Nanobody variants against a Microbacterium DUF3263 protein

The target is a DUF3263 domain-containing protein from Microbacterium.

Target sequence: MASWPAMPAPTPADLLDFERAHPRHNGSKEEKIIRELGIGPARYYQLLARVAASPEGMQHDPLTARRVRERGSRRLVA

Starting nanobody, numbered sequentially along the chain: QVQLVESGGGLVQAEGSLRLSCLVSGDTFSRAILGWYRQAPGKQREFVARIFASGNTYYADSVRGRFTISKDNSKKTLYLQMGSLQPEDTAVYYCRLSAGGTYWGQGTQVTVSS

Predicted complex (target, then binder):
């Protein structure tokens, strides 16, 4: 079992870059989130939603940020 | 279609240096997540370094401080500068591109002799 490499927390730019590179949710994406960003999928989507609504995120990748905001309703199920 | 071609591998003595290159075809280079992985005989492929489209870089602990990942968007080329090489760095090195899909190069052999 390989240990996680030491990784700093993903930046807003990293989260949007990752979402652009892996736009469809599936088991492969979940594995990559853990291995490449060092966070769980639930935390990833929580952070992604925040970044997509932030000035920093919209400046970095406005198209990906917009797509995330428009699809955010799937995360609102109570 | 995306193609990745590694070059720059070879035989080098311990404590030596080597620079790997990965030339990428297609239009996705500047917006892609790029990385280097390596596989030693009998071992699983392991992460070495990654560079995001933003330019942020990340390294495996085993190579931090010795290896530097970089890229040149105008040449569509990813680099890995490897310094202070040791025999345990011996492996096939692969470049990887992620941009809507994941693509791998054919690999280039690096052999470090003591």
């Amino acid at each position: 079992m390989a240990s996680w490499p030491a990784m700093p927390a993903p930046t807003p730019a990293d989260l949007l870059d990752f979402e652009r590179a892996h736009p469809r949710h599936n088991g492969s994406k979940e594995e990559k989130i853990i291995r490449e960003l060092g966070i769980g999928p639930a935390r990833y989507y929580q952070l992604l939603a925040r970044v997509a609504a932030s000035p920093e995120g919209m400046q970095h990748d406005p198209l990906t940020a917009r797509r995330v905001r428009e699809r955010g309703s799937r995360r609102l199920v109570a | 279609q995306v193609q990745l071609v590694e070059s720059g591998g070879g035989l080098v003595q311990a404590e030596g240096s080597l620079r790997l290159s990965c030339l990428v075809s297609g239009d996705t280079f500047s917006r892609a997540i790029l990385g280097w992985y390596r596989q030693a005989p009998g071992k699983q492929r392991e992460f070495v370094a990654r560079i995001f489209a933003s330019g942020n870089t990340y390294y495996a602990d085993s190579v931090r401080g010795r290896f530097t990942i970089s890229k040149d968007n105008s040449k569509k080329t990813l680099y890995l500068q490897m310094g202070s090489l040791q025999p345990e760095d011996t492996a096939v090195y692969y470049c990887r591109l992620s941009a809507g899909g994941t693509y791998w190069g054919q690999g280039t052999q690096v052999t470090v002799s003591s």

Every structure and every effect on binding described here is computed from predicted complexes, and none is measured.

The first variant makes two edits in the binder's CDR3, S98A and T102E. Ser98 only grazes target Ala21 and His22, and Thr102 is similarly loose against target His22 and Lys32. The predicted effect is positive, and the variant becomes the current lead. Ala98 stays at the fringe of the interface, while Glu102 forms a salt bridge with target Lys32. That charge pair is a plausible reason, although neither edit is tested alone.

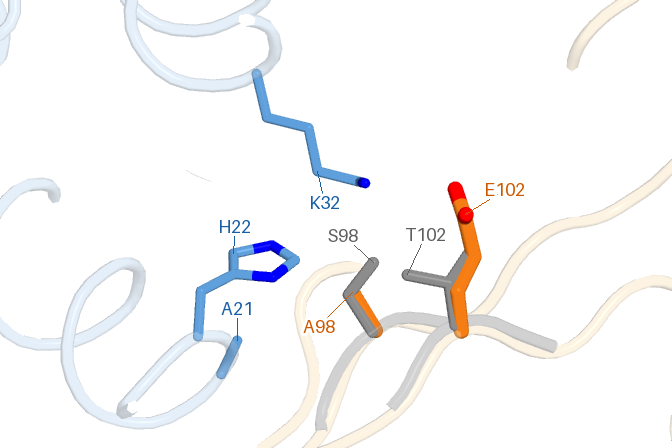
S98A and T102E near target Ala21, His22 and Lys32, with old side chains gray, new ones orange and target residues blue. Each close-up shows one of several predicted models, with close polar atoms joined by dashes; the text goes by what most predictions agree on, which may be fewer bonds.

G100Y replaces a CDR3 glycine whose backbone hydrogen-bonds to the backbone of target Ala21. Predicted affinity decreases sharply. Tyr100 rests against target Arg20, but the binder shifts, and its Ala99 and Gly101 take over the bonding to Ala21. Binder Ile33 loses its packing against target Asp17 and Ala21, and binder Ala53 loses its backbone bond to Asp17. In this version of the loop, fitting the ring seems to cost contacts in the other two CDRs.

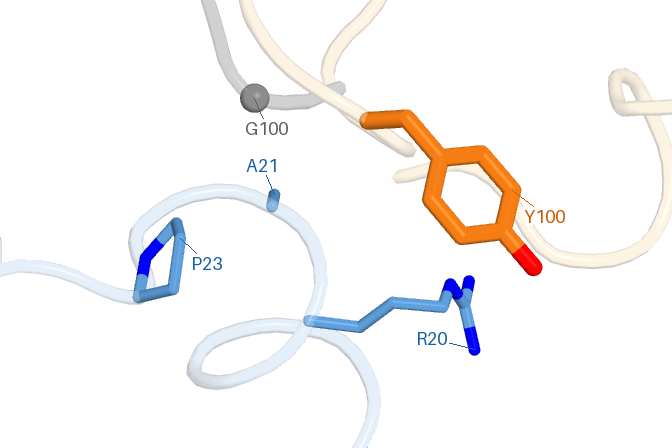
G100Y with target Arg20, Ala21 and Pro23.

A99Y enlarges the neighboring CDR3 alanine, which makes only slight contact with target Ala21. The modelled interaction gets stronger, and the edit is carried forward. Tyr99 lies against target Arg20 and hydrogen-bonds to it. Binder Gly100 and Gly101 gain backbone bonds to target Arg20 and Ala21 respectively, and binder Glu102 settles against target His22. The ring probably helps seat the whole loop.

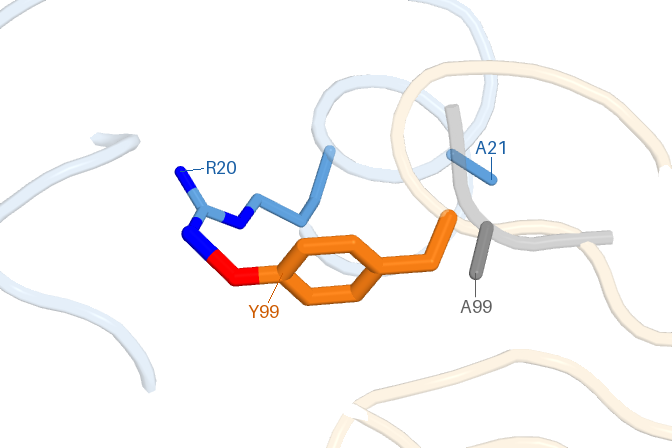
A99Y beside target Arg20 and Ala21.

The next variant combines Y99A, G100R and E102P. In the current lead, Tyr99 contacts target Arg20, Gly100 bonds to the backbone of target Arg20 and Ala21, and Glu102 touches target His22 and pairs with Lys32. The predicted effect is strongly negative. The binder can no longer be placed reliably, so its new contacts are unknown. Removing a ring and a salt bridge while constraining the loop with proline may undo the grip of CDR3.

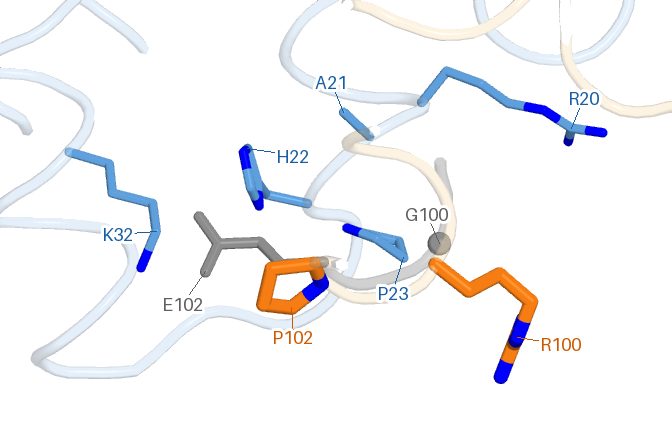
G100R and E102P laid onto the current lead's pose, with target Arg20, Ala21, His22 and Lys32.

N56D and R96P alter two loops at once. Asn56 in CDR2 hydrogen-bonds to target Thr11 and Asp14, and Arg96 in CDR3 forms a salt bridge with target Glu36. The pair is expected to reduce affinity greatly, and no dependable binding geometry emerges. Asp56 would bring a negative charge next to target Asp14, and proline cannot keep the salt bridge, so either edit could be responsible.

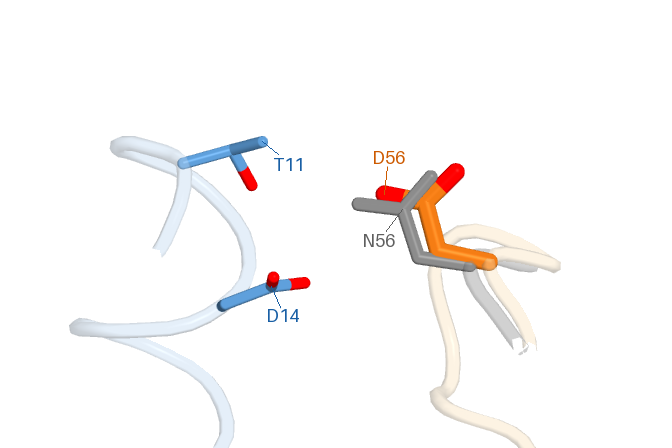
N56D superimposed on the current lead's pose, beside target Thr11 and Asp14.

R50D and Y58R both fall in CDR2. Arg50 forms a salt bridge with target Glu36, while Tyr58 leans on target Pro8 and hydrogen-bonds to target Asp14. The modelled interaction gets weaker. Arg58 makes a salt bridge with Asp14, but Asp50 now faces Glu36 with the same charge. The new pair apparently cannot make up for that repulsion and the missing ring.

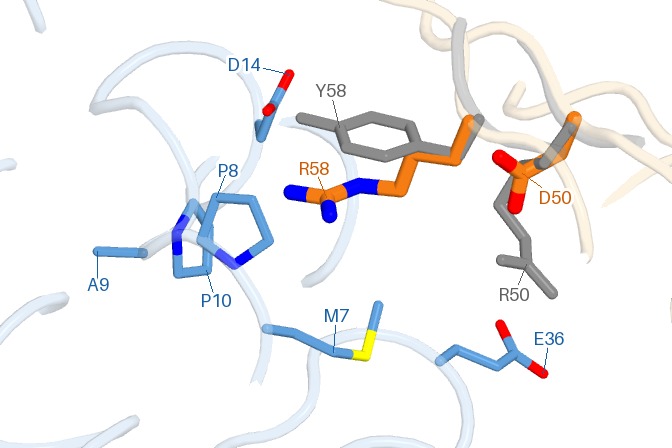
R50D and Y58R with target Met7, Pro8, Asp14 and Glu36.

Y58F removes only the hydroxyl from binder Tyr58, the group that bonds to target Asp14, and leaves the ring that meets target Pro8. Predicted affinity decreases by a large margin. Phe58 lies against target Met7 instead, binder Ala53 and Ser54 lose their backbone bonds to target Asp17, and binder Ile33 parts from target Ala21. The hydroxyl's bond seems to help hold CDR2 in position along the target helix.

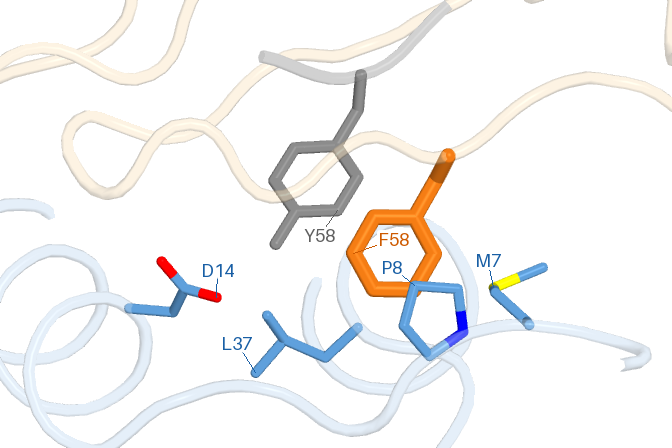
Y58F among target Met7, Pro8, Asp14 and Leu37.

Another variant brings together A53S, S54Y and G100Y. In CDR2, Ala53 and Ser54 bond through their backbones to target Asp17, and Ser54 also bonds to target Asp14. Gly100 bonds to the backbone of target Arg20 and Ala21. The combination is expected to enhance affinity, and it becomes the current lead.

Ser53 adds a side-chain bond to Asp17. Tyr54 gives up the serine's bonds but reaches target Ala13 and His60, hydrogen-bonding to the histidine. Tyr100 keeps the backbone bond to Arg20, rests against target Arg20 and Pro23, and bonds to target Arg67. Binder Tyr58 gains contact with target Met7, while the losses include binder Tyr99's hydrogen bond to Arg20. No single edit can take the credit. G100Y was unfavorable earlier, so its fit here may depend on Tyr99 or on the CDR2 edits.

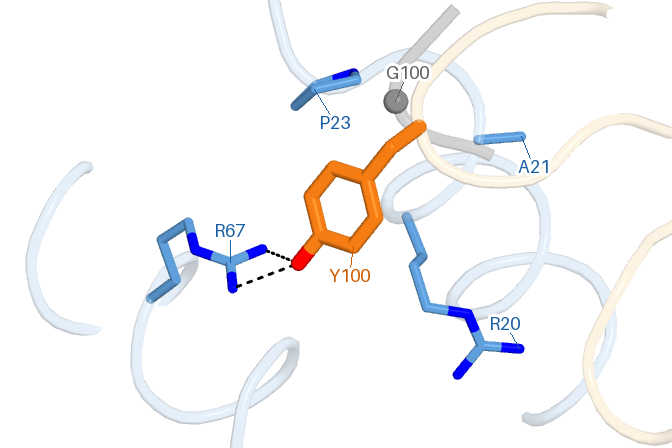
G100Y with target Arg20, Ala21, Pro23 and Arg67.

Y58F is next paired with G101L. Tyr58 now touches target Met7 and Pro8 and bonds to Asp14, and Gly101 in CDR3 shares a backbone bond with target Ala21. The modelled interaction gets much weaker. Phe58 contacts target Met7, Pro8 and Leu37 but cannot bond to Asp14, and Leu101 finds no lasting partner. Binder Arg96 loses its salt bridge to target Glu36 and sits near the like-charged target Lys32, while binder Tyr100 loses its backbone bond and its contact with target Pro23. Extra nonpolar contact appears a poor trade for these interactions.

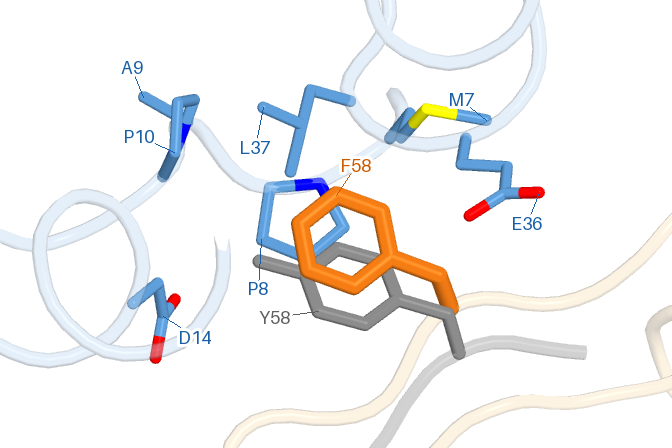
Y58F with target Met7, Pro8, Asp14, Glu36 and Leu37.

N56L puts a nonpolar side chain of similar size in place of the CDR2 asparagine that bonds to target Thr11 and Asp14. The predicted effect is large and negative. Leu56 only brushes those two residues. It has no side-chain group that can hydrogen-bond, which probably makes it a poor match for their hydroxyl and carboxylate.

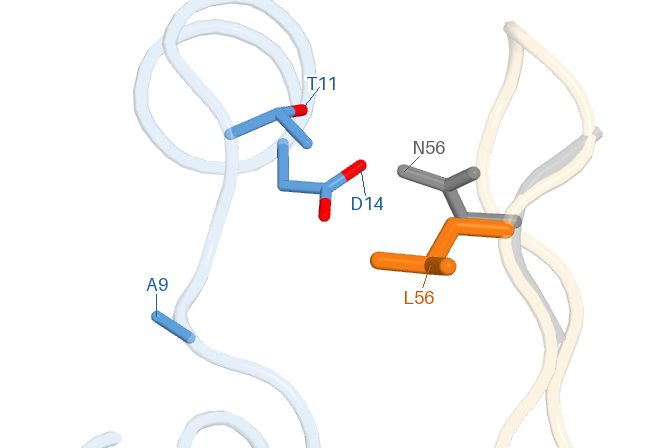
N56L near target Ala9, Thr11 and Asp14.

S53H, Y58I and Y99Q come as a set. Ser53 bonds to target Asp17, Tyr58 engages target Met7, Pro8 and Asp14, and Tyr99 lies along target Arg20. Predicted affinity decreases steeply, and the binder's placement becomes uncertain. Losing the Tyr58 hydroxyl could be enough, judging by Y58F, but the other edits may contribute.

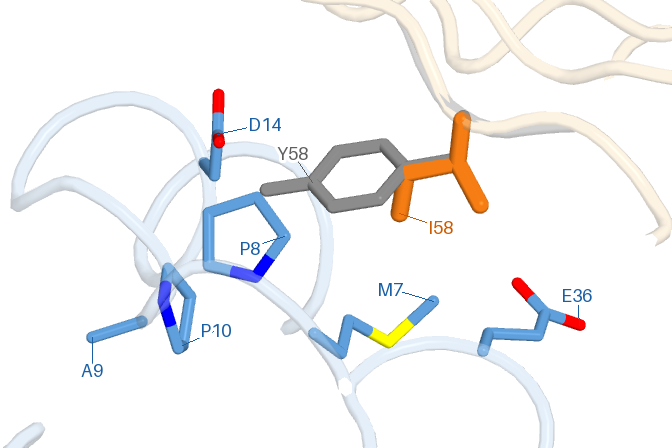
Y58I laid onto the current lead's pose, near target Met7, Pro8 and Asp14.

Y99F and Y100M change the adjacent CDR3 tyrosines. Both rest against target Arg20, and Tyr100 also reaches target Pro23 and Arg67. Predicted affinity is essentially unchanged, and the current lead stays. Both new side chains still meet Arg20, and Met100 keeps the backbone bond to it. The Pro23 and Arg67 contacts disappear, which suggests that they add little.

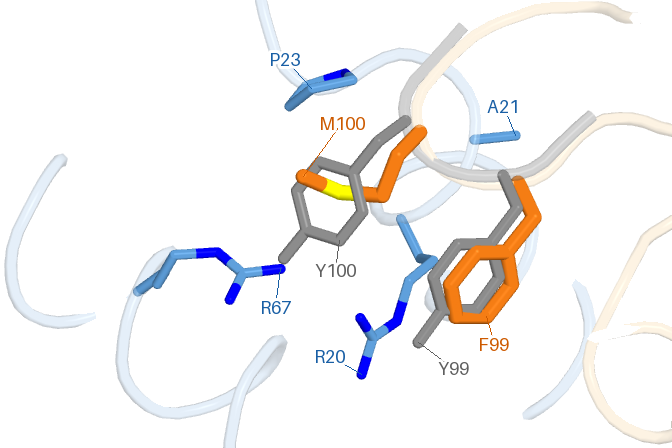
Y99F and Y100M with target Arg20, Ala21, Pro23 and Arg67.

Y99L swaps the binder ring lying against target Arg20 for a branched aliphatic side chain. This edit is expected to reduce affinity. Leu99 still touches Arg20, so the contacts alone do not explain the difference. A flat aromatic face may suit arginine better, since it can stack against the charged guanidinium group.

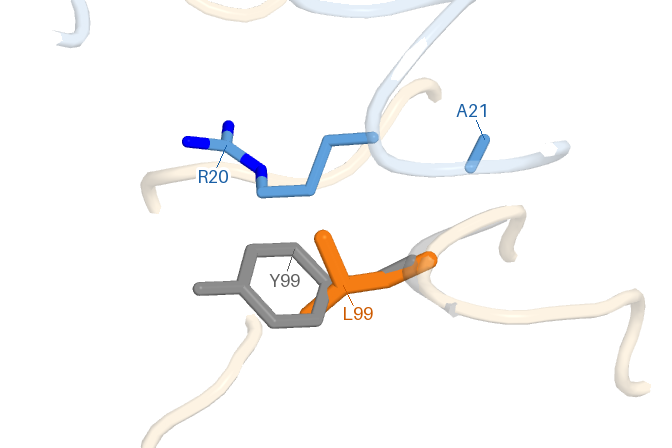
Y99L beside target Arg20 and Ala21.

N56P places proline at the CDR2 position where asparagine bonds to target Thr11 and Asp14. The modelled interaction gets weaker. Pro56 stays against Asp14 but makes neither bond, and binder Tyr54 loses its hydrogen bond to target His60. Binder Arg64 picks up a contact with target Trp4. The missing amide is again the likely cost, and the retained and added packing may be why the penalty is smaller than with leucine.

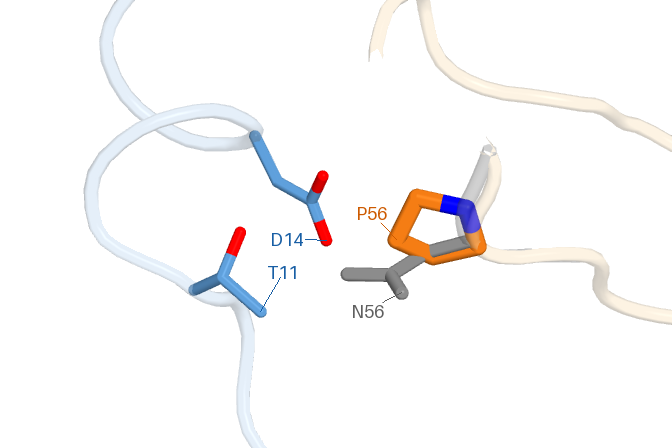
N56P beside target Thr11 and Asp14.

I33R and F52R introduce two arginines. Ile33 in CDR1 sits against target Asp17 and Phe18, and Phe52 in CDR2 against target Asp14, Asp17 and Leu37. The predicted effect is strongly negative, with no trustworthy arrangement of the complex. Although the nearby aspartates offer opposite charges, this patch probably needs close nonpolar packing that two long, charged side chains cannot supply.

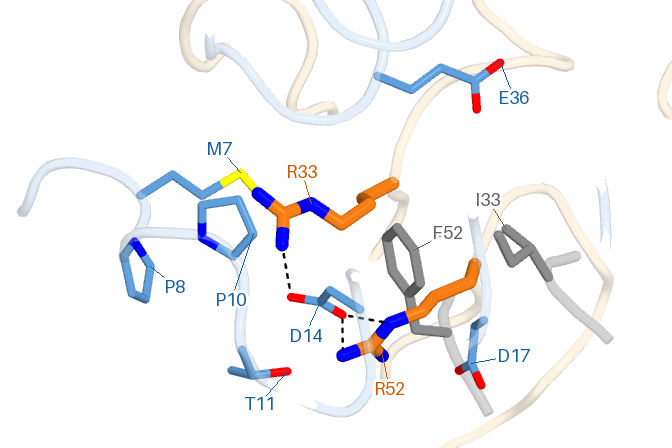
I33R and F52R superimposed on the current lead's pose, with target Asp14, Asp17 and Glu36.

Y99F alone removes the hydroxyl from the CDR3 tyrosine that rests on target Arg20. The predicted effect is about neutral, and the edit is not carried forward. Phe99 keeps the same contact. Taken with Y99L, this suggests that the ring is the useful part of the residue in the current lead.

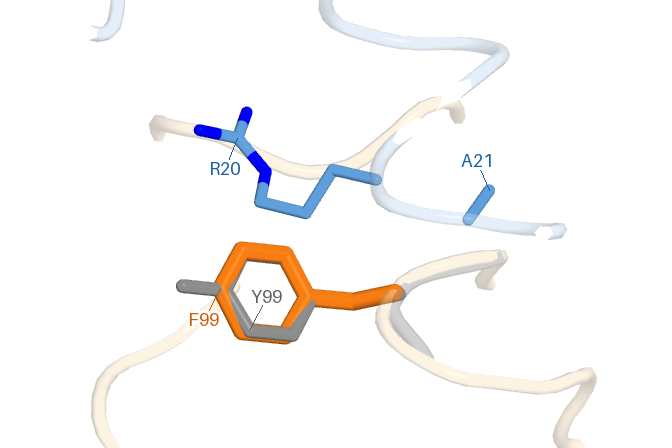
Y99F beside target Arg20 and Ala21.

R31L, S53A and Y58R span CDR1 and CDR2. Arg31 bonds through its backbone to target Arg20, Ser53 bonds to target Asp17, and Tyr58 contacts target Met7, Pro8 and Asp14. Predicted affinity decreases greatly, and the complex is too uncertain for contacts to be read. Ala53 was present in earlier leads, so suspicion falls more on the other two edits, though neither is isolated.

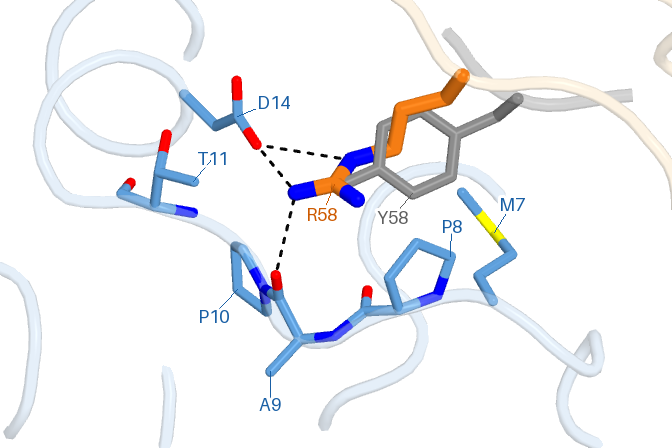
Y58R laid onto the current lead's pose, near target Met7, Pro8, Thr11 and Asp14.

The best design overall carries A53S, S54Y, S98A, A99Y, G100Y and T102E. Its modelled interaction is much stronger than that of the starting nanobody, and its interface is predicted with confidence.

Final sequence: QVQLVESGGGLVQAEGSLRLSCLVSGDTFSRAILGWYRQAPGKQREFVARIFSYGNTYYADSVRGRFTISKDNSKKTLYLQMGSLQPEDTAVYYCRLAYYGEYWGQGTQVTVSS

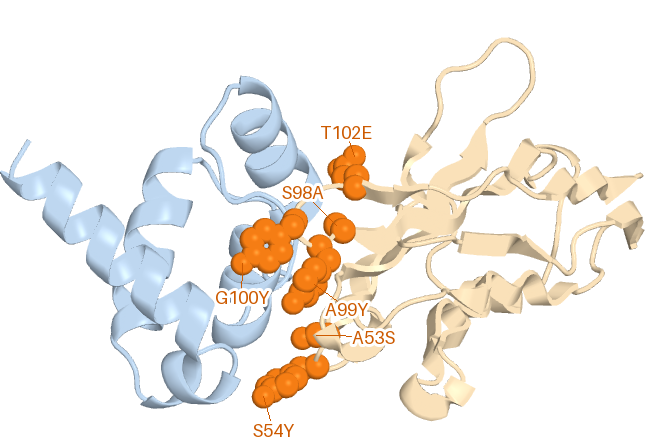
The whole final complex, with the target pale blue, the binder pale orange and the side chains that differ from the start as orange spheres.

The predictions favor a binder whose CDR2 offers hydrogen bonds to target Thr11, Asp14 and Asp17. The clearest preferences are for asparagine at binder position 56 and tyrosine at 58, where the hydroxyl bonds to target Asp14 and the ring meets target Met7 and Pro8. Binder Ser53 and Tyr54 add contacts with target Asp17, Ala13 and His60, though their support comes from a combined edit. Also on the evidence of combined edits, binder Ile33 and Phe52 are best kept nonpolar, binder Arg50 and Arg96 positive opposite target Glu36, and binder Glu102 negative opposite target Lys32.

In CDR3, the predictions favor an aromatic ring at position 99, either tyrosine or phenylalanine, against target Arg20, along with backbone bonds from position 100 and Gly101 to target Arg20 and Ala21. Position 100 accepts tyrosine or methionine in the final setting, but tyrosine there is costly in the earlier design with Ala99. The changes to avoid are those that strip the polar groups from binder positions 56 and 58, put acids beside target Asp14 or Glu36, charge the nonpolar pair at binder positions 33 and 52, or disturb the backbone pairing of CDR3.